# Mutating a minibinder against a Patescibacteria nucleotidyl transferase domain protein

The target was a polymerase nucleotidyl transferase domain-containing protein from the Patescibacteria group.

Target sequence: MDLQTIKQQALPVLKKHRVSRAAVFGSAVQGEMTAESDVDFLVELPNDVHGFDYIALKLDLEDELKKSLGRDVDVVEYKLIKPSLKSYILPTQMPIY

Starting binder sequence: QEELEKMLRLFIRFLEEGVKDEELAKSFVESFREFAEENGMPGIYIVIVKKGNKYYARIRRKQ

Predicted structure:
Amino acid sequence: MDLQTIKQQALPVLKKHRVSRAAVFGSAVQGEMTAESDVDFLVELPNDVHGFDYIALKLDLEDELKKSLGRDVDVVEYKLIKPSLKSYILPTQMPIY
Amino acid sequence: QEELEKMLRLFIRFLEEGVKDEELAKSFVESFREFAEENGMPGIYIVIVKKGNKYYARIRRKQ
Repeated sequence: MDLQTIKQQALPVLKKHRVSRAAVFGSAVQGEMTAESDVDFLVELPNDVHGFDYIALKLDLEDELKKSLGRDVDVVEYKLIKPSLKSYILPTQMPIY
Repeated sequence: QEELEKMLRLFIRFLEEGVKDEELAKSFVESFREFAEENGMPGIYIVIVKKGNKYYARIRRKQ
């Protein structure tokens, strides 16, 4: 599965869940993706969603992305990137929007 | 009530399937604590149990 296909299939799901900024990172961007690889997304979630609504949003987004792409996904929020990984992840992202 | 339905759906997800994201599991514990306080459920709380690479919820009662 190539990056353009990932973008095309992910875009409607991301918009449905009010994601304001999104990118792909990891193996999909670095040409290291296998048929079994997860797709890694960076997202900015709505800032007015809290508590159970936030948890449900995150899990529902992951579930719907998995269904759309036919493979597991990992959704990482920009503001929650682990400090030890930030200098690696951010320069290697490929924006979706 | 949408909040109760959403809490129950999430609890079942954490109870049966688990989640890989530890921080999300911690968020559920805190959100449940707030929910229990707001709804007059003293002494009911959630703990997280790690099994393999996943985090599961278990309900507990004090006393």

Every structure and every effect on binding described here was predicted by computer, and none was measured.

1. F28Y, in the binder's second helix, came out far behind the starting sequence in the prediction. The phenylalanine had rested against target F52 and I55, but with tyrosine the binder could not be placed reliably. The only difference was a hydroxyl, which probably found no hydrogen-bond partner in these greasy surroundings. The starting design remained the parent sequence.

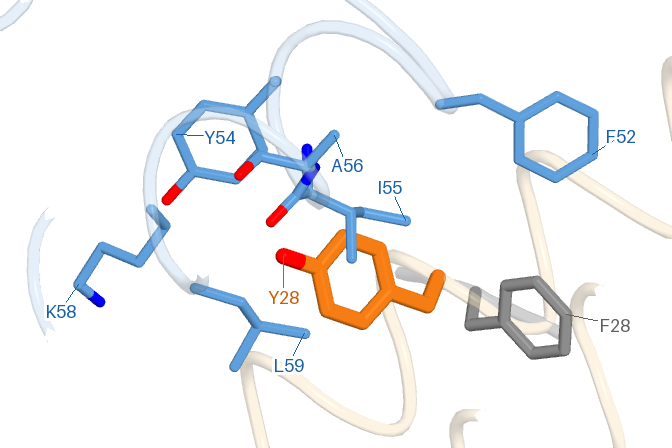
F28Y overlaid on the parent's pose near target F52, I55 and L59, with the old side chain gray, the new one orange and target residues blue. The close-ups each come from a single predicted structure, whose polar contacts are dashed; a bond that most other predictions lack is treated as absent in the text.

2. F32L was predicted to be very damaging and was dropped. Binder F32, also in helix 2, had only grazed target F52, whereas leucine packed against it. Binder F14 also gained target L59, while binder L24 lost target Y54. These contacts hardly explained so large a penalty, so the ring may have been supporting the binder's own core.

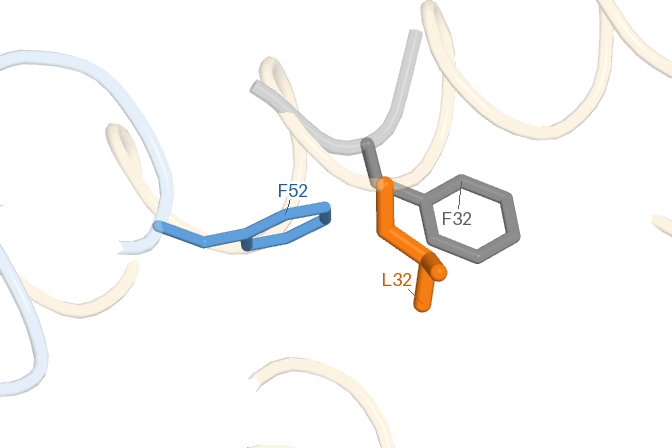
F32L beside target F52.

3. L10F, in helix 1, fell far behind in the prediction and was discarded. The leucine had fitted against target F52, I55 and A56, and no dependable binding mode emerged once it was replaced. Phenylalanine is also hydrophobic, so the likely problem was a large, rigid ring in a snug space.

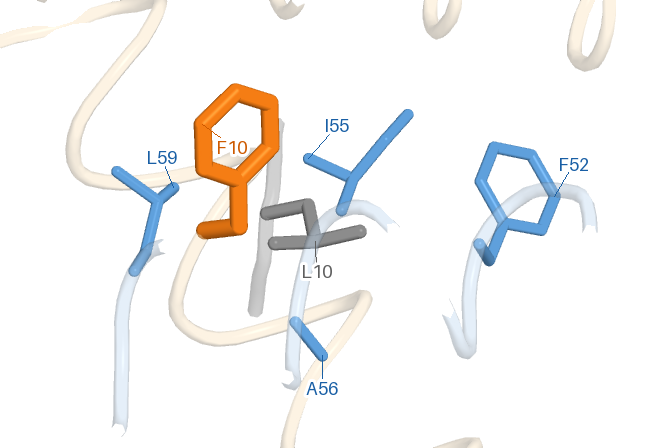
L10F superimposed on the parent's pose, with target F52, I55, A56 and L59.

4. L10F, F14L and F32L together were predicted to be severely damaging, leaving the parent sequence unchanged. Binder F14 had touched target I55, next to the patch covered by binder L10, and the variant had no convincing placement. Shrinking two other phenylalanines therefore did not rescue the ring at position 10.

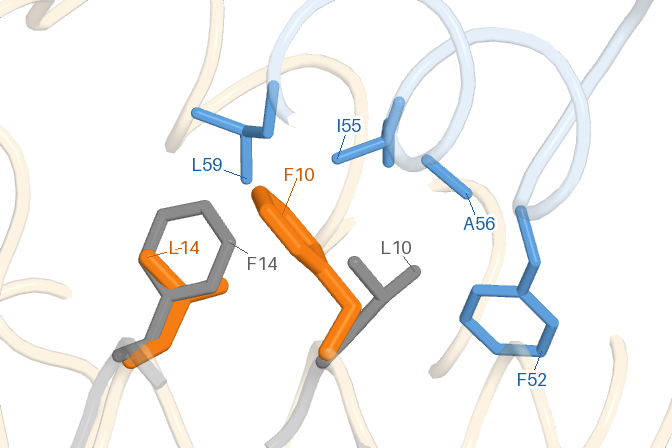
L10F and F14L overlaid on the parent's pose, with target F52, I55, A56 and L59.

5. R9P, S31E and I48V were predicted to be tolerated, finishing about level with the parent sequence, which stayed. Proline removed the salt bridge from binder R9 to target D60, glutamate kept serine's contacts with target G51 and F52, and position 48 lay away from the interface. Binder E3 also lost target F52, and binder K6 lost target A56. The salt bridge seemed dispensable here, though the contacts did not explain why a helical proline cost so little.

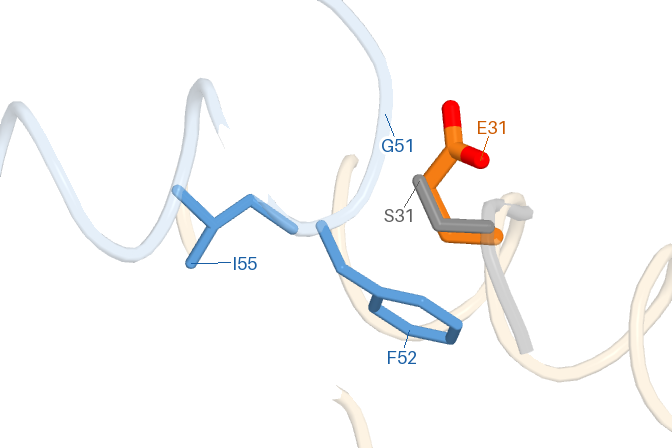
S31E with target G51, F52 and I55.

6. R61V came out ahead in the prediction and was carried into the new parent sequence. Neither arginine nor valine at this position in the binder's second strand made lasting contact with the target. A salt bridge appeared elsewhere, between binder K20 and target D38. The benefit was presumably indirect: valine suits β-strands and may have steadied the fold.

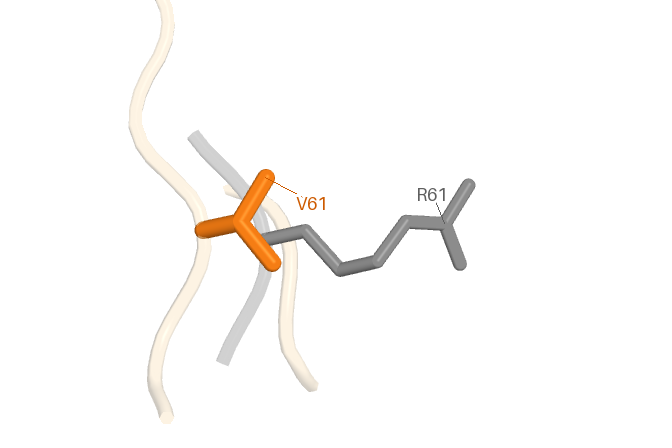
R61V, with no target residue near enough to be drawn.

7. E3V, K6H and R9S were predicted to do heavy damage and were not kept. Valine only brushed target F52, where glutamate had packed. Histidine preserved lysine's packing but replaced its salt bridge to target D53 with a hydrogen bond, and serine lost the bridge to target D60. Binder F14 and K20 also let go of target I55 and D38, respectively. Several small losses may have added up.

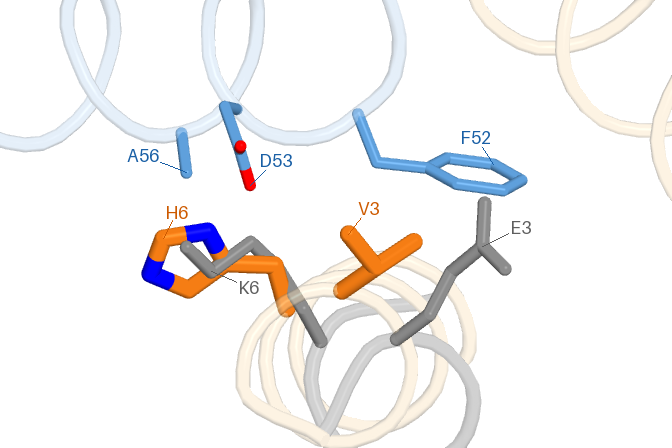
K6H and E3V near target F52, D53 and A56.

8. R13Y came out behind in the prediction, so arginine stayed. Both side chains lay against target L59, but the salt bridge to target D63 became a hydrogen bond, and binder V19 lost its contact with target L59. Arginine probably suited this spot because it offered both an aliphatic stem for the leucine and a positive tip for the aspartate.

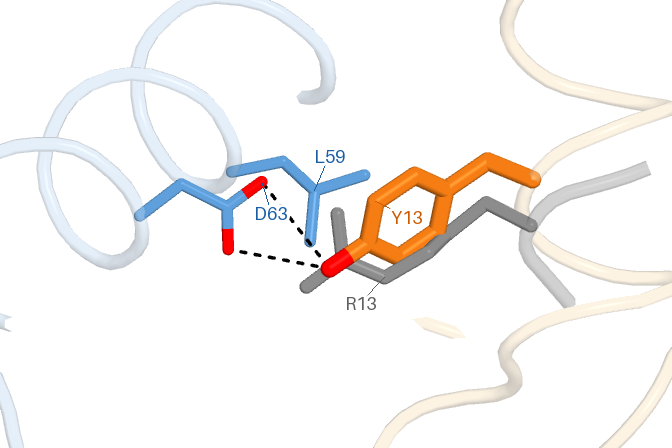
R13Y with target L59 and D63.

9. K6L, S27L and K51R were predicted to be advantageous, and all three entered the parent sequence. Binder S27 had touched only target I55, while leucine reached target Y54 as well. Binder L6 still packed against target F52 and D53, giving up the salt bridge to D53 and the contact with A56. Binder position 51 stayed off the interface, and binder S31 lost target G51. Wider hydrophobic coverage by L27 was a plausible source of the gain, but no mutation was tested alone.

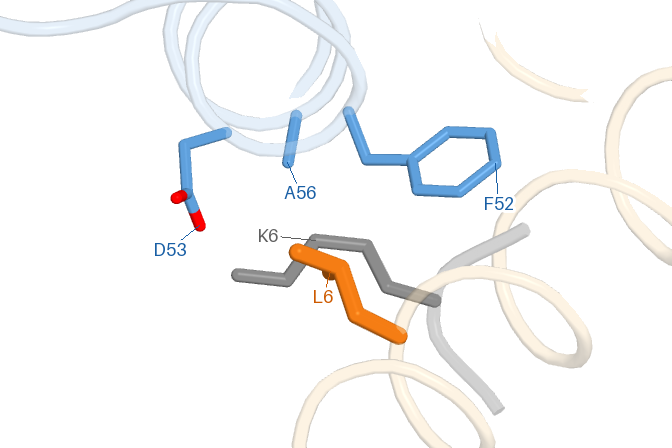
K6L beside target F52, D53 and A56.

10. F14L, L24Q and F28A landed far behind the new parent sequence in the prediction and were rejected. All three original residues had touched target I55, with binder L24 also covering target Y54, K58 and L59, and binder F28 covering target F52. The variant could not be positioned with any certainty. Removing two rings and adding a polar amide probably hollowed out the hydrophobic center of the interface.

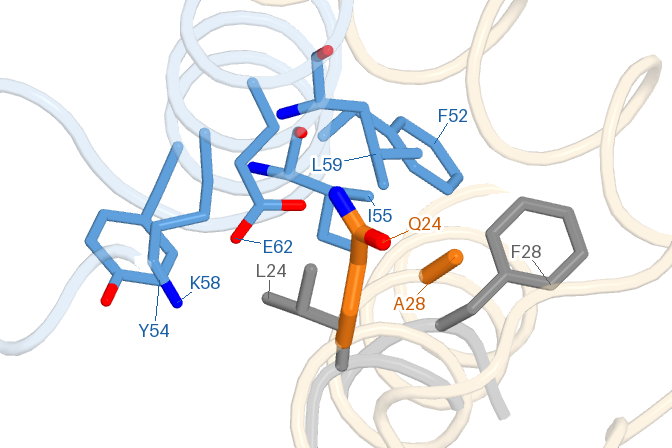
L24Q and F28A placed on the parent's pose, with target F52, Y54, I55, K58 and L59.

11. L6F, L24V and S31T were set aside after a strongly damaging prediction. Valine held target K58 and L59 but no longer reached Y54 or I55. Binder F6 traded target F52 for A56, and binder T31 added target G51. Binder R13 and F14 lost their packing, and binder E17 approached the like-charged target D63, although binder K20 gained a hydrogen bond to the backbone of target V73. Uncovering target I55 may have mattered most.

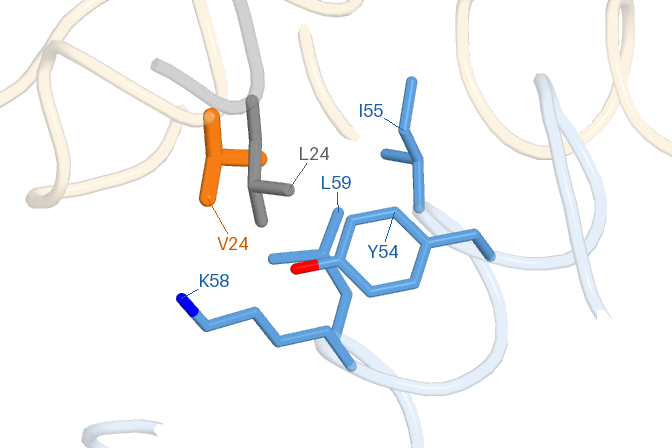
L24V with target Y54, I55, K58 and L59.

12. S31V, E34Q and I48V came out roughly even in the prediction, and the parent sequence was retained. Binder V31 touched target G51 and I55 in addition to F52, while positions 34 and 48 made no persistent contact. Binder F14 gained target L59, but binder L24 lost target Y54. One acidic pairing eased (binder D21, target E62) as another appeared (binder E17, target D63), so gains and losses may have canceled.

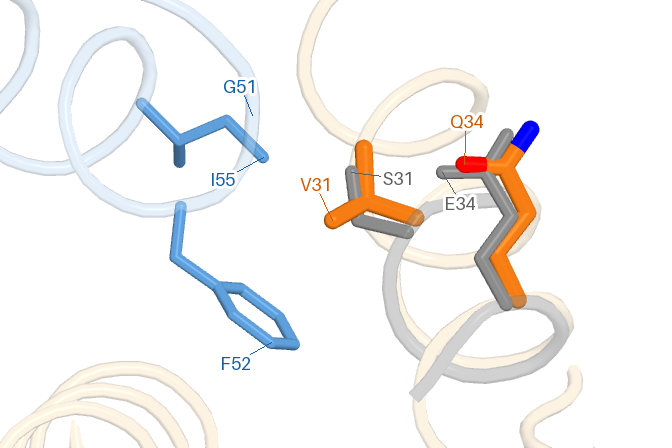
S31V and E34Q, shown with target G51, F52 and I55.

13. L10S, L27W and F35V were predicted to be highly damaging and went no further. Binder L10 and F35 had both contacted target F52, and binder L27 had covered target Y54 and I55. No trustworthy complex was obtained. Serine and valine probably stripped packing from around F52, and tryptophan may have been too bulky, but these effects could not be separated.

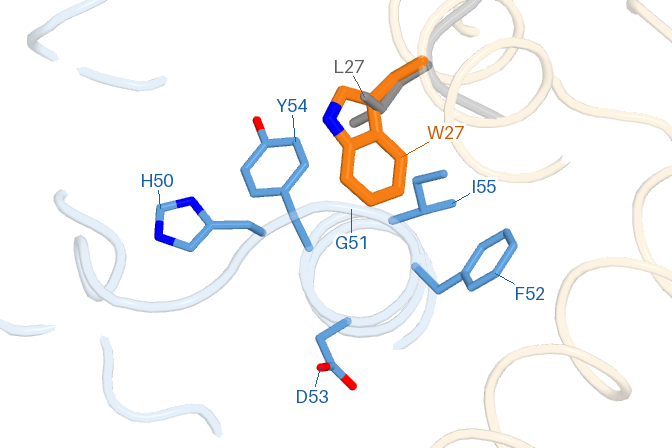
L27W overlaid on the parent's pose, alongside target residues H50 through I55.

14. With R9E, R13P and F28T, the binder came out far behind in the prediction, and the parent sequence stood. The arginines had paired with target D60 and D63, and binder F28 had met target F52 and I55. The variant's placement was too uncertain to read new contacts. Plausible causes included an acid facing an acid, a proline disrupting helix 1 and the loss of a central ring.

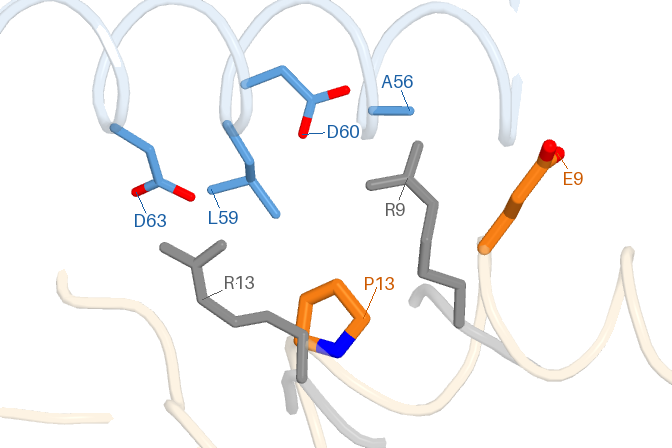
R13P and R9E superimposed on the parent's pose, with target A56, L59, D60 and D63.

15. E3D, M7D and L10M were predicted to be very damaging and were not adopted. Binder E3 and M7 had both leaned on target F52. Afterward, binder D3 sat near the like-charged target D53, and binder D7 had no stable contact. Methionine at position 10 kept leucine's partners, but binder L6, R9 and V19 lost target D53, D60 and L59, respectively. Short acidic side chains seemed a poor match for an aromatic ring flanked by an aspartate.

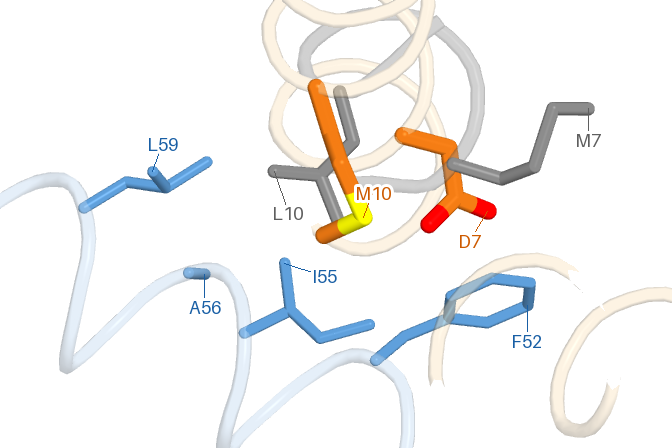
L10M and M7D near target F52, I55, A56 and L59.

16. The prediction put L27F, F32M and F35E far behind, so none was kept. Binder F27 added target G51 to leucine's contacts and binder M32 packed against target F52, but binder E35 only skimmed that ring, which F35 had covered. Among other shifts, binder E3 lost target F52 and binder R13 lost target L59. Swapping an aromatic neighbor of F52 for a charge was a likely cost, as was replacing binder F32, given round 2.

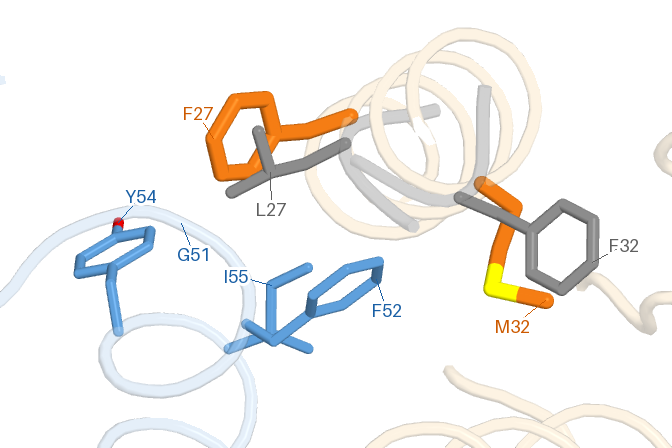
L27F and F32M with target G51, F52, Y54 and I55.

17. V19N, L27F and F28L were predicted to cause major damage, and the parent sequence carried on. In the binder's loop, V19 had packed against target L59, whereas asparagine made only glancing contact with target L59 and E62. Binder F27 again added target G51, and binder L28 kept target F52 and I55, but binder F14 lost I55. A polar loop residue and a smaller side chain at 28 may have loosened the fit.

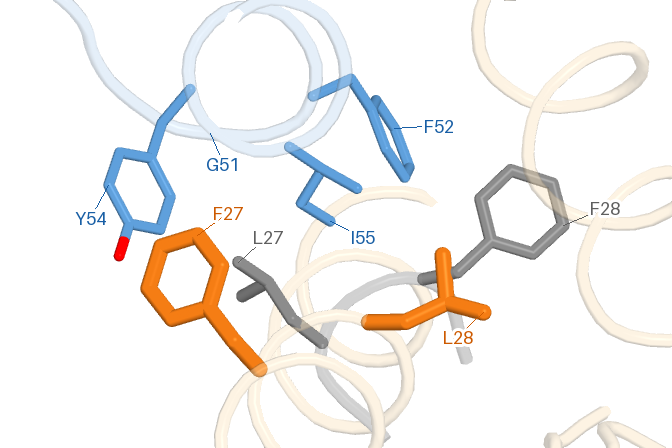
L27F and F28L beside target G51, F52, Y54 and I55.

18. L24F, S31V and F32M finished far behind in the prediction and were discarded. Binder F24 kept all of leucine's partners, binder V31 added target G51, and binder M32 had no consistent target contact. Binder E22 gained a salt bridge to target K82, but binder L6, R9 and F14 lost target D53, D60 and I55, respectively. Since S31V had been tolerated in round 12, suspicion fell on the extra bulk at 24 or the loss of F32.

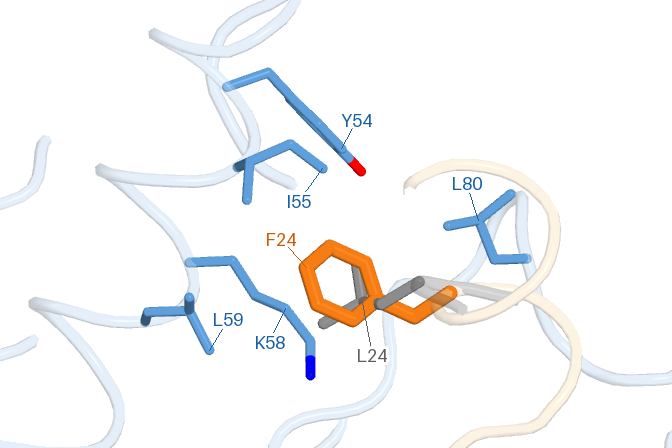
L24F, with the old binder laid onto the new pose, near target Y54, I55, K58, L59 and L80.

19. S31E alone was predicted to be tolerated, with no clear gain, and was not carried forward. Glutamate kept serine's contact with target F52 and added target G51. Binder F14 gained target L59, and binder D21 no longer sat close to target E62. Together with rounds 5 and 12, this suggested that position 31 lay on a permissive rim where a charge could reach solvent.

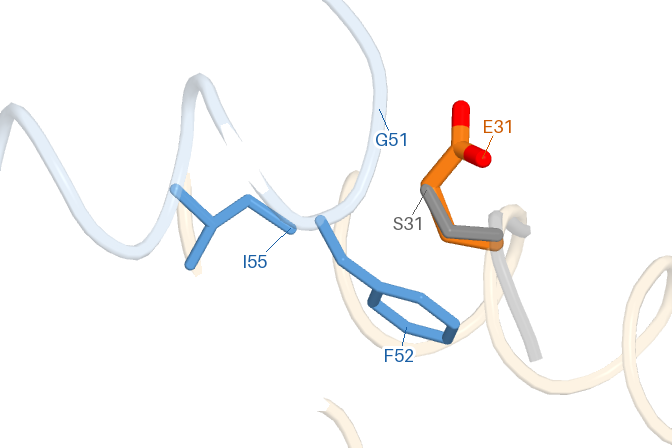
S31E next to target G51, F52 and I55.

The best design was the parent sequence established in round 9. It carried K6L, S27L, K51R and R61V and came out far ahead of the start, with a confidently predicted interface.

Final sequence: QEELELMLRLFIRFLEEGVKDEELAKLFVESFREFAEENGMPGIYIVIVKRGNKYYARIRVKQ

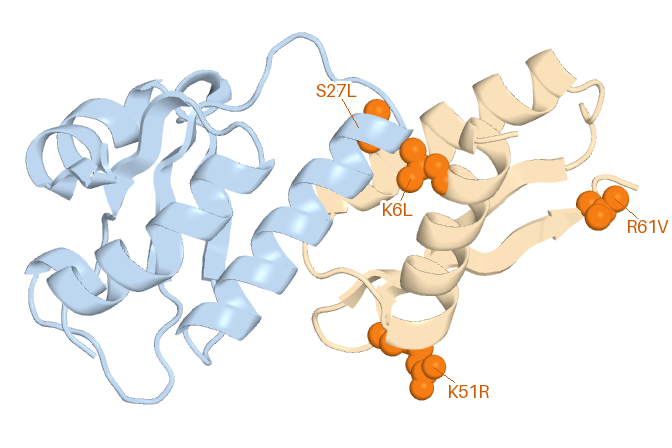
The final complex, with the target pale blue, the binder pale orange and side chains that differ from the start as orange spheres.

The predictions favored a closely fitted hydrophobic face over target F52, Y54, I55, A56 and L59. At its center were binder L10, L24 and F28, supported by M7, F14, V19 and F35. The evidence was most direct for leucine at 10 and phenylalanine at 28 and 32, where even conservative single mutations were very damaging, although F32 scarcely met the target. The other hydrophobic positions were changed only in combinations, including the leucines at 6 and 27 that arrived in an advantageous round.

Around that face, the favored design matched the target's charges, pairing binder R13 with target D63, binder R9 with target D60 and binder D21 with target K58. Arginine was preferred to tyrosine at 13, whereas R9 appeared replaceable and D21 was never mutated. Binder position 31 accepted serine, glutamate or valine, and valine was favored at 61, away from the interface. The predictions argued against polar or acidic groups in the hydrophobic center, a ring at 10, and combinations that shrank or enlarged the central side chains, even when these still touched the same target residues.